Target: a type III secretion protein from Burkholderiaceae, possibly a single domain of it.

Target sequence: MQPDDDDDVAQLGRAVIDSIMGDRFDEAEALLERLCVARPAARSLLIFPVAIAIRRGRPQDALHLVNGLHEDERPDLKALCLHALGDPLWHSYAVEHQDSPDPDISKAMRGLLGIERQAHGFEPAR

Starting nanobody (VHH), numbered sequentially along the chain: DVQLVESGGGLVQAGGSLRLSCAASGFTFSFIAEYWGRQAPGKGREWVSFIFRDESIIAYASSVKGRFTISRDNAKNTLYLQMNNLKPEDTALYYCAKLQLLPGGRFPFSWGQGTQVTVSS

Predicted complex (target, then binder):
């Protein structure tokens, strides 16, 4: 008699991911809301609404979502939003967090710094 | 740029246990989800379990629920699948996968090469 709640959550989770990957953003937002109803803790997962906003070409909306977090929460998402905006503060923000004790954060910040270096090259002063 | 490497597979008797590991190397950024899938001989790929960042959502396929446990070690940046009470039906190549959000709005979906699990009766 137990409802198969995990199968419903799994189907919703895969559908959210598939719709984001397919750039079906209205569908992704609707599916994400259904996932959050099924699992209220998912409302703290800002990466999905941030990803959707960036893909829609609205990085300012993405930054607004993360600006409500405590300063030490999700610096990877904030750096991503600043980078998407072309805001030069993303670089100093990434440098500040590259030695985070959270390996997800430190790897993300170092990776962001490495991508920027590869894409533009670092020209030494003459 | 992400490489995923699974390990921990092998041959085990029915009722036994294995623990699979998935290590990520190369550039990783704001990951969205990590999961395990499997492909049995002659069959399509099927999902086994997934975990969203910060473990707020964990889910299992009905065929493995209660026997398999997905987990993450944040300090080691490693995804695990603990498989208990293994059955011959669990014989498959097990893959880990990771969905990320990269700068520029790209959503790479990365797969490992897989680790073979064979369960004898």
């Amino acid at each position: 008699m137990q409802p198969d709640d995990d199968d419903d959550v799994a189907q919703l989770g895969r559908a959210v991911i598939d719709s984001i990957m397919g750039d079906r953003f209205d569908e992704a937002e609707a599916l994400l809301e259904r996932l959050c109803v099924a699992r209220p803790a998912a409302r703290s997962l800002l990466i999905f609404p941030v990803a959707i906003a960036i893909r829609r070409g609205r990085p300012q909306d993405a930054l607004h979502l993360v600006n409500g977090l405590h300063e030490d929460e999700r610096p990877d998402l904030k750096a991503l939003c600043l980078h998407a905006l072309g805001d030069p503060l993303w670089h100093s923000y990434a440098v500040e967090h590259q030695d985070s004790p959270d390996p997800d954060i430190s790897k993300a910040m170092r990776g962001l710094l490495g991508i920027e270096r590869q894409a533009h090259g670092f020209e030494p002063a003459r | 740029d992400v490489q995923l490497v699974e390990s921990g597979g092998g041959l085990v008797q029915a009722g036994g246990s294995l623990r699979l590991s998935c290590a990520a190397s190369g550039f990783t950024f704001s990951f969205i989800a990590e999961y395990w899938g499997r492909q049995a001989p002659g069959k399509g790929r099927e999902w086994v379990s997934f975990i969203f960042r910060d473990e707020s959502i964990i889910a299992y396929a009905s065929s493995v629920k209660g026997r398999f446990t997905i987990s993450r070690d944040n300090a080691k940046n490693t995804l695990y699948l603990q498989m208990n009470n293994l059955k011959p039906e669990d014989t498959a190549l097990y893959y880990c996968a990771k969905l990320q959000l990269l700068p520029g709005g790209r959503f790479p979906f990365s797969w490992g090469q897989g680790t073979q699990v064979t369960v004898s009766s």

All structures and changes in binding described here came from computational prediction, not from experiments.

## Design 1: R53D + G105Q

R53D + G105Q left computed binding about where it was in the starting design. In CDR2, R53 had formed a salt bridge with target D104 while lying near the like-charged target R74. The aspartate paired with R74 instead and touched target I47, so one salt bridge may simply have replaced another. In CDR3, Q105 rested against target I54, which the glycine had only grazed, and binder F31 lost its contact with target D104. Neither change was kept.

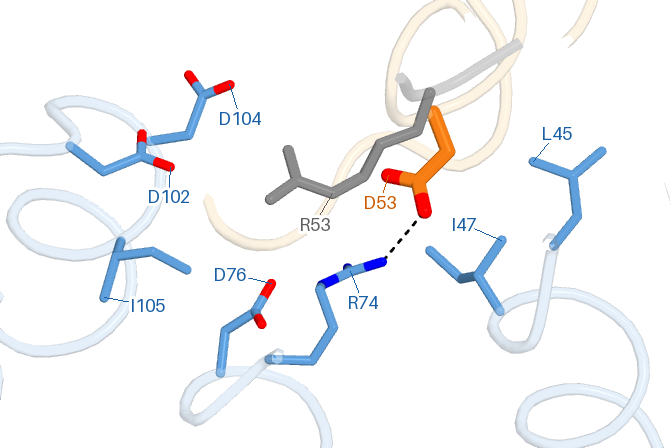
R53D is shown with the old side chain in gray, the new one in orange, and target residues including I47, R74 and D104 in blue. Here and below, any dashes link polar atoms that lie close in one sampled model; some don't hold up in repeat predictions, and the text doesn't count them.

## Design 2: L101F

L101F was predicted to be harmless but no help, and it was not carried forward. The CDR3 leucine had touched target L80, whereas the larger ring also reached target I47, A51 and I54. These hydrophobic helix residues were plausible partners for phenylalanine, and the contacts did not explain the lack of a gain.

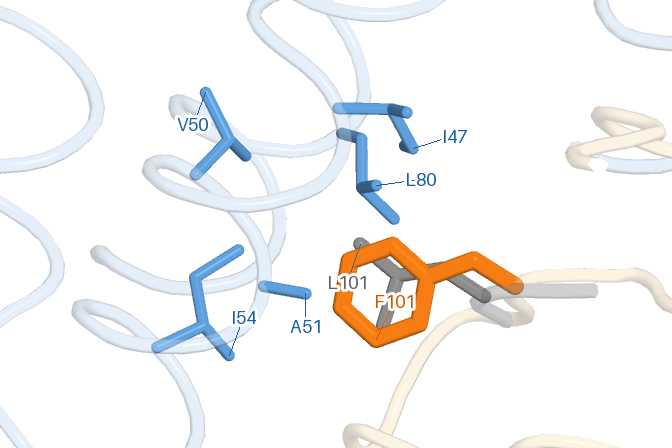
L101F is shown among target I47, A51, I54 and L80.

## Design 3: F109Y

With F109Y, predicted affinity held steady. Both rings made only glancing contact with target I17 from this CDR3 position, so the added hydroxyl probably had little to act on. The starting sequence remained the best design so far.

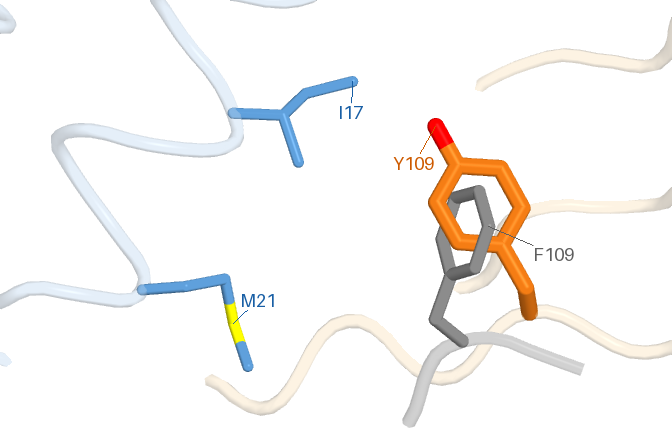
F109Y appears beside target I17 and M21.

## Design 4: A59H

A59H made computed binding go down. The CDR2 alanine had just brushed target D6, while histidine lay against target V9 and A10, and binder S62 picked up a contact with target D4. The added contacts did not account for the loss, although a bulky, polar ring may have fitted poorly against this helix. Alanine was retained.

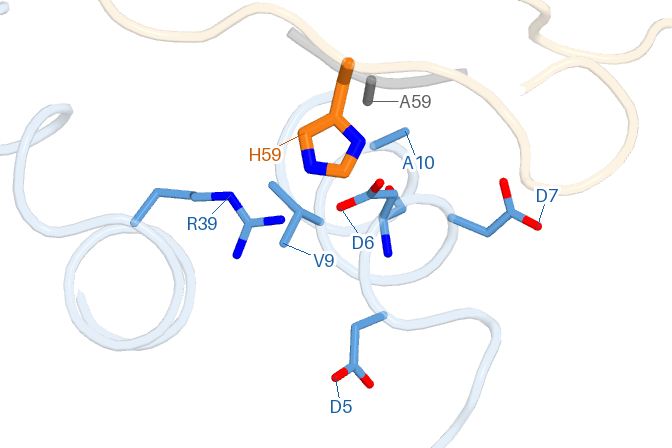
A59H is drawn with nearby target residues, including D6, V9 and A10.

## Design 5: L101I

The predicted effect of L101I was neutral. Isoleucine preserved the contact with target L80 and added target I47 and A51. As with phenylalanine, touching more of this hydrophobic surface brought no advantage, and leucine stayed.

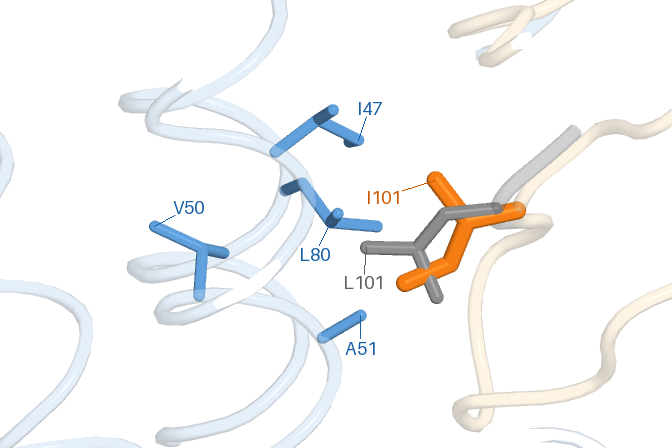
The view of L101I includes target I47, V50, A51 and L80.

## Design 6: F31P + R53K

F31P + R53K made no appreciable difference to computed binding. Proline in CDR1 touched target D104 as the phenylalanine had, and lysine maintained the salt bridge to that same residue. The close approach of like charges between binder position 53 and target R74 disappeared, but the pair showed no net benefit and was set aside.

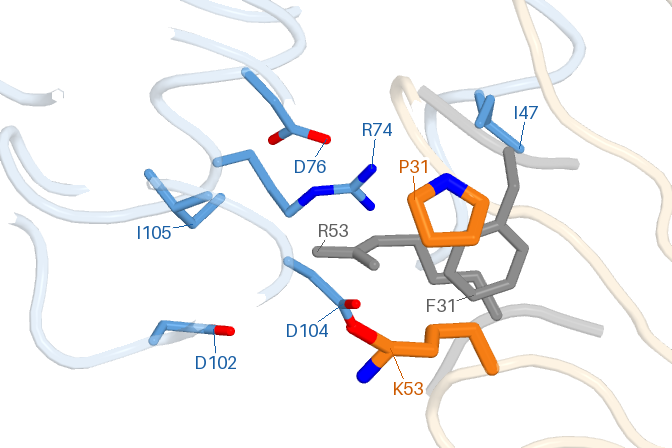
F31P + R53K is shown near target R74, D76 and D104.

## Design 7: I32R

Predicted affinity was essentially unchanged by I32R. The CDR1 isoleucine had sat against target I47 and F48. Arginine kept I47 and formed a salt bridge with target D76, but it also came close to the positive target R74, which may have offset the attraction. Elsewhere, binder F107 gained target I47, while binder F31 and I57 lost target D104 and R39, respectively. The change was not adopted.

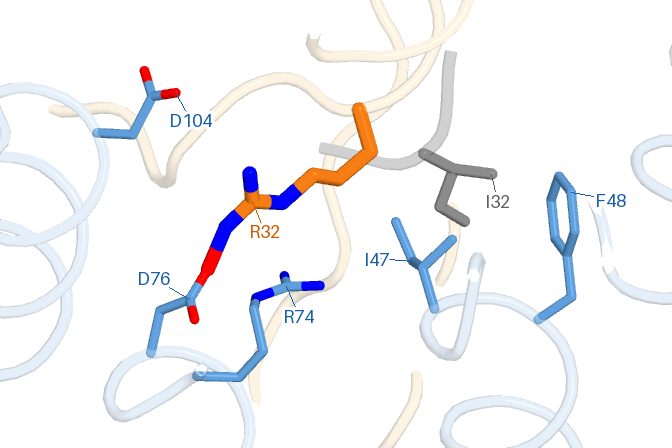
I32R appears with target I47, F48, R74 and D76.

## Design 8: F29S + L101V

F29S + L101V was predicted to be harmless. In CDR1, F29 had nestled against target L80, A108 and L112, whereas serine only skimmed target K107 and A108. Valine at binder position 101 touched target I47 in place of L80. The contacts did not explain why losing so much hydrophobic packing was tolerated. The starting sequence was still the best design so far.

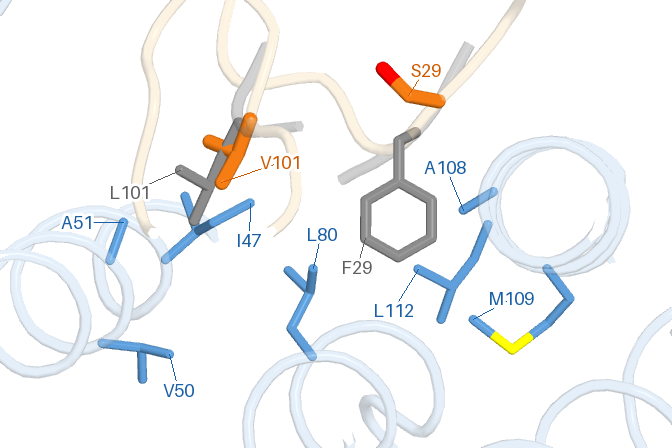
F29S + L101V is drawn among target I47, L80, A108 and L112.

## Design 9: F107L

Computed binding went up with F107L. In CDR3, phenylalanine had contacted target I20 and A51, and leucine held both while adding target M21, I47 and F48. The smaller, branched side chain apparently settled more fully into this hydrophobic patch between helices. This became the best design so far.

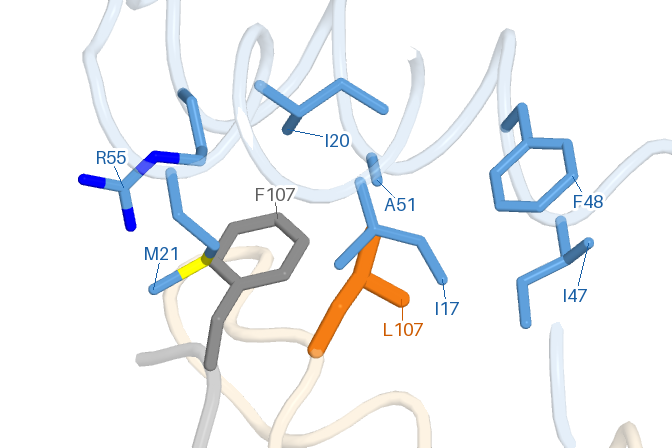
F107L is shown amid target I20, M21, I47, F48 and A51.

## Design 10: L107F + P108L

L107F + P108L had a neutral predicted effect relative to design 9. The restored phenylalanine contacted target I17, I20, M21, F48 and A51, a broader footprint than it had at the start, and binder F52 gained target F48. Neither proline nor leucine at binder position 108 engaged the target consistently. Coverage of the patch may therefore have mattered more than the identity of residue 107, although the paired change left this uncertain. Design 9 was retained.

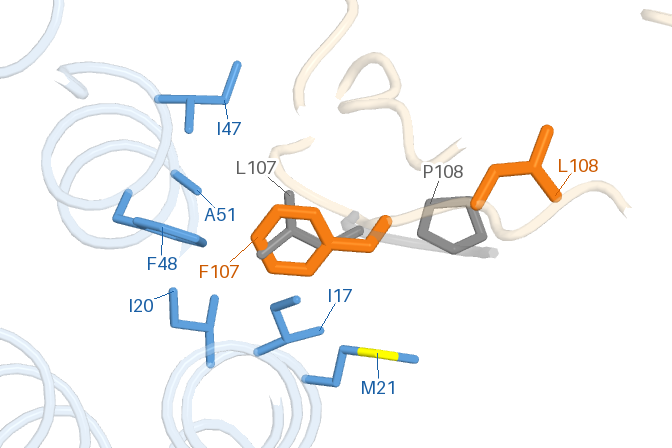
L107F + P108L appears with target I17, I20, M21, F48 and A51.

## Design 11: P103I

Predicted affinity decreased when P103I was made in design 9. The CDR3 proline had lain against target L80, H83 and I115, and isoleucine exchanged all of these for target L112. Contacts shifted farther away too: framework W47 lost target D6 and D7, including a hydrogen bond to D7, and gained target R14, while binder I32 and I57 gained target F48 and L35. The rigid proline may have held the loop in a shape that suited this pose, and it was kept.

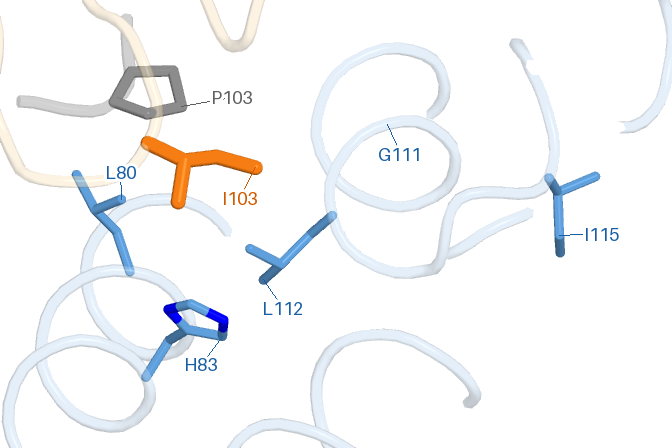
P103I is shown beside target L80, H83, L112 and I115.

## Design 12: I58K + P103I

I58K + P103I was predicted to be harmful. In CDR2, I58 had made no stable contact, and lysine only just reached target D6. Binder I103 touched target H83 and L112 but lacked the proline's contacts with target L80 and I115. Because P103I alone had been unfavorable, it was the likelier cause, and the lysine did not rescue it. Design 9 remained the best design so far.

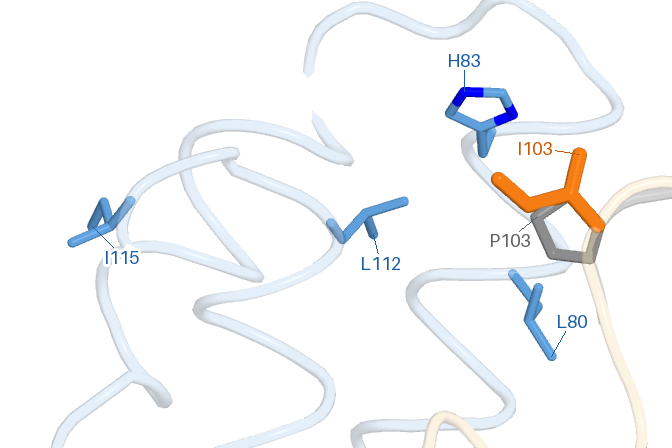
The P103I change of this pair is drawn with target L80, H83, L112 and I115.

## Design 13: G104Y + P108E

The predicted effect of G104Y + P108E was positive. In CDR3, G104 had made only marginal contact with target I54 and R55. Tyrosine lay against target H83 and A84 and made a backbone hydrogen bond with R55. Binder E108 lightly touched target M21, where proline had had no regular partner.

Binder I32 and F52 also gained target F48, and binder S30 gained packing against target D76, while binder L107 lost target F48 and A51. The contacts pointed toward the tyrosine, but neither change was tested alone. Both were carried forward in the new best design so far.

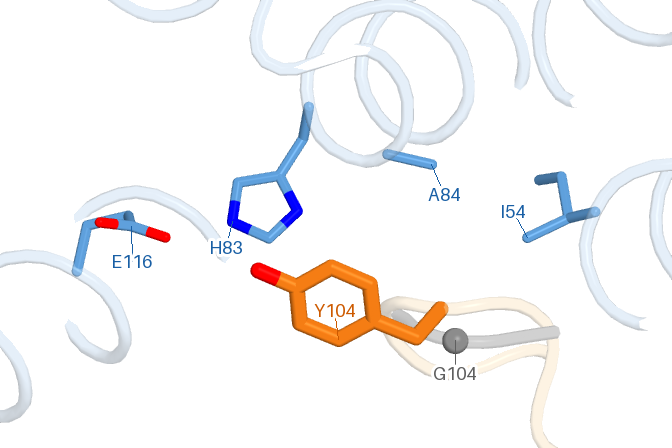
G104Y appears near target I54, H83, A84 and E116.

## Design 14: P103I

Made in design 13, P103I left computed binding about level. Here the proline had touched only target L80. Isoleucine touched target H83 instead, and binder S56 gained target L45. With the neighboring Y104 now engaging the target, the loop may have depended less on proline than in designs 11 and 12. The change offered no gain and was not kept.

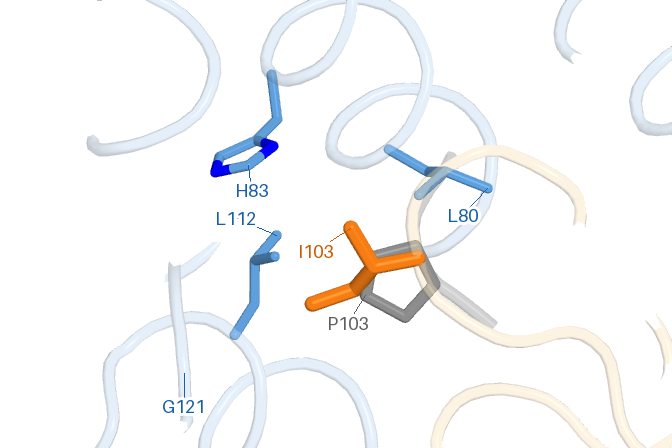
The view of P103I includes target L80, H83 and L112.

## Design 15: S56G

S56G neither raised nor lowered predicted affinity appreciably. The CDR2 serine had rested on target A41, while glycine had no lasting contact. Binder I57 took up the contact with A41, which may have compensated. Design 13 stayed the best design so far.

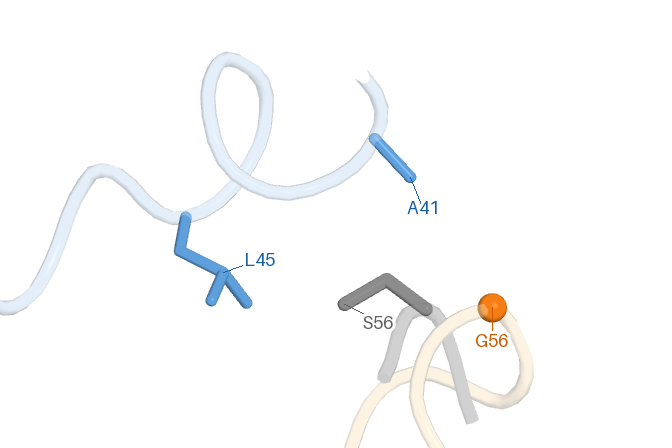
S56G is shown next to target A41 and L45.

## Design 16: S30K

S30K was predicted to be helpful, and it was kept. The CDR1 serine had hydrogen-bonded to target R74 and D76. Lysine formed a salt bridge with D76, and although it lay near the positive R74, that target residue gained its own salt bridge with binder D54. The new charge pairs plausibly outweighed the repulsion. CDR1 contacts also shifted, with F27 and F29 leaving target G111 and gaining target K107 and A108, respectively, and binder I32 losing target F48.

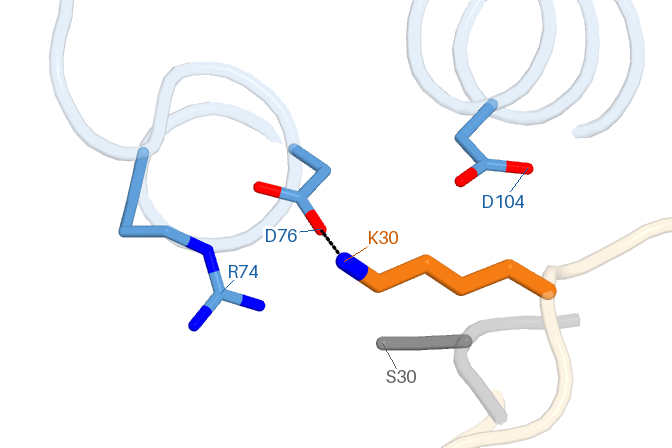
S30K is shown with target R74, D76 and D104, with the old binder overlaid on the new pose.

## The best design and what the target favored

Design 16 was the best overall. It differed from the start by S30K + G104Y + F107L + P108E, its predicted binding was far better, and its interface was modelled with confidence.

Final sequence: DVQLVESGGGLVQAGGSLRLSCAASGFTFKFIAEYWGRQAPGKGREWVSFIFRDESIIAYASSVKGRFTISRDNAKNTLYLQMNNLKPEDTALYYCAKLQLLPYGRLEFSWGQGTQVTVSS

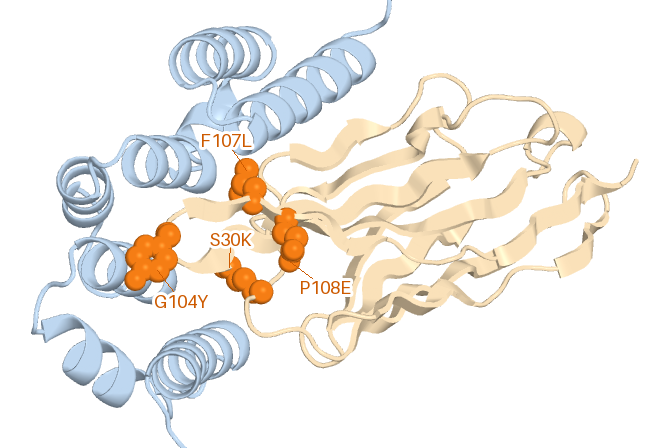
The whole final complex is shown with the target in pale blue, the binder in pale orange and the side chains that differ from the start as orange spheres.

The predictions favored a binder that covered the target's helices with hydrophobic side chains. In CDR3, L99, L107 and F109 together covered target I17, I20 and M21, while L101 met target L80 and P103 met target L112 and I115. Y104, favored together with E108, placed an aromatic ring on target H83 and A84. Outside CDR3, binder F29 lay on target L80, A108 and L112, binder F52 and I57 covered target A42, L45 and F48, and binder W47 and F50 met target A10.

Around these patches, the predictions favored complementary charges: positive binder K30, R53 and K65 opposite target D76, D104 and D6, and negative binder D54 opposite target R74.

The clearest single preferences in the binder were lysine over serine at 30 and a hydrophobic residue that fitted well at 107, with leucine outperforming the starting phenylalanine. Position 101 accepted several hydrophobic side chains, and the changes tried at 29, 32, 53, 56 and 109 were tolerated without benefit. The predictions argued against histidine in place of the small A59, and against isoleucine in place of P103 unless Y104 and E108 were already present.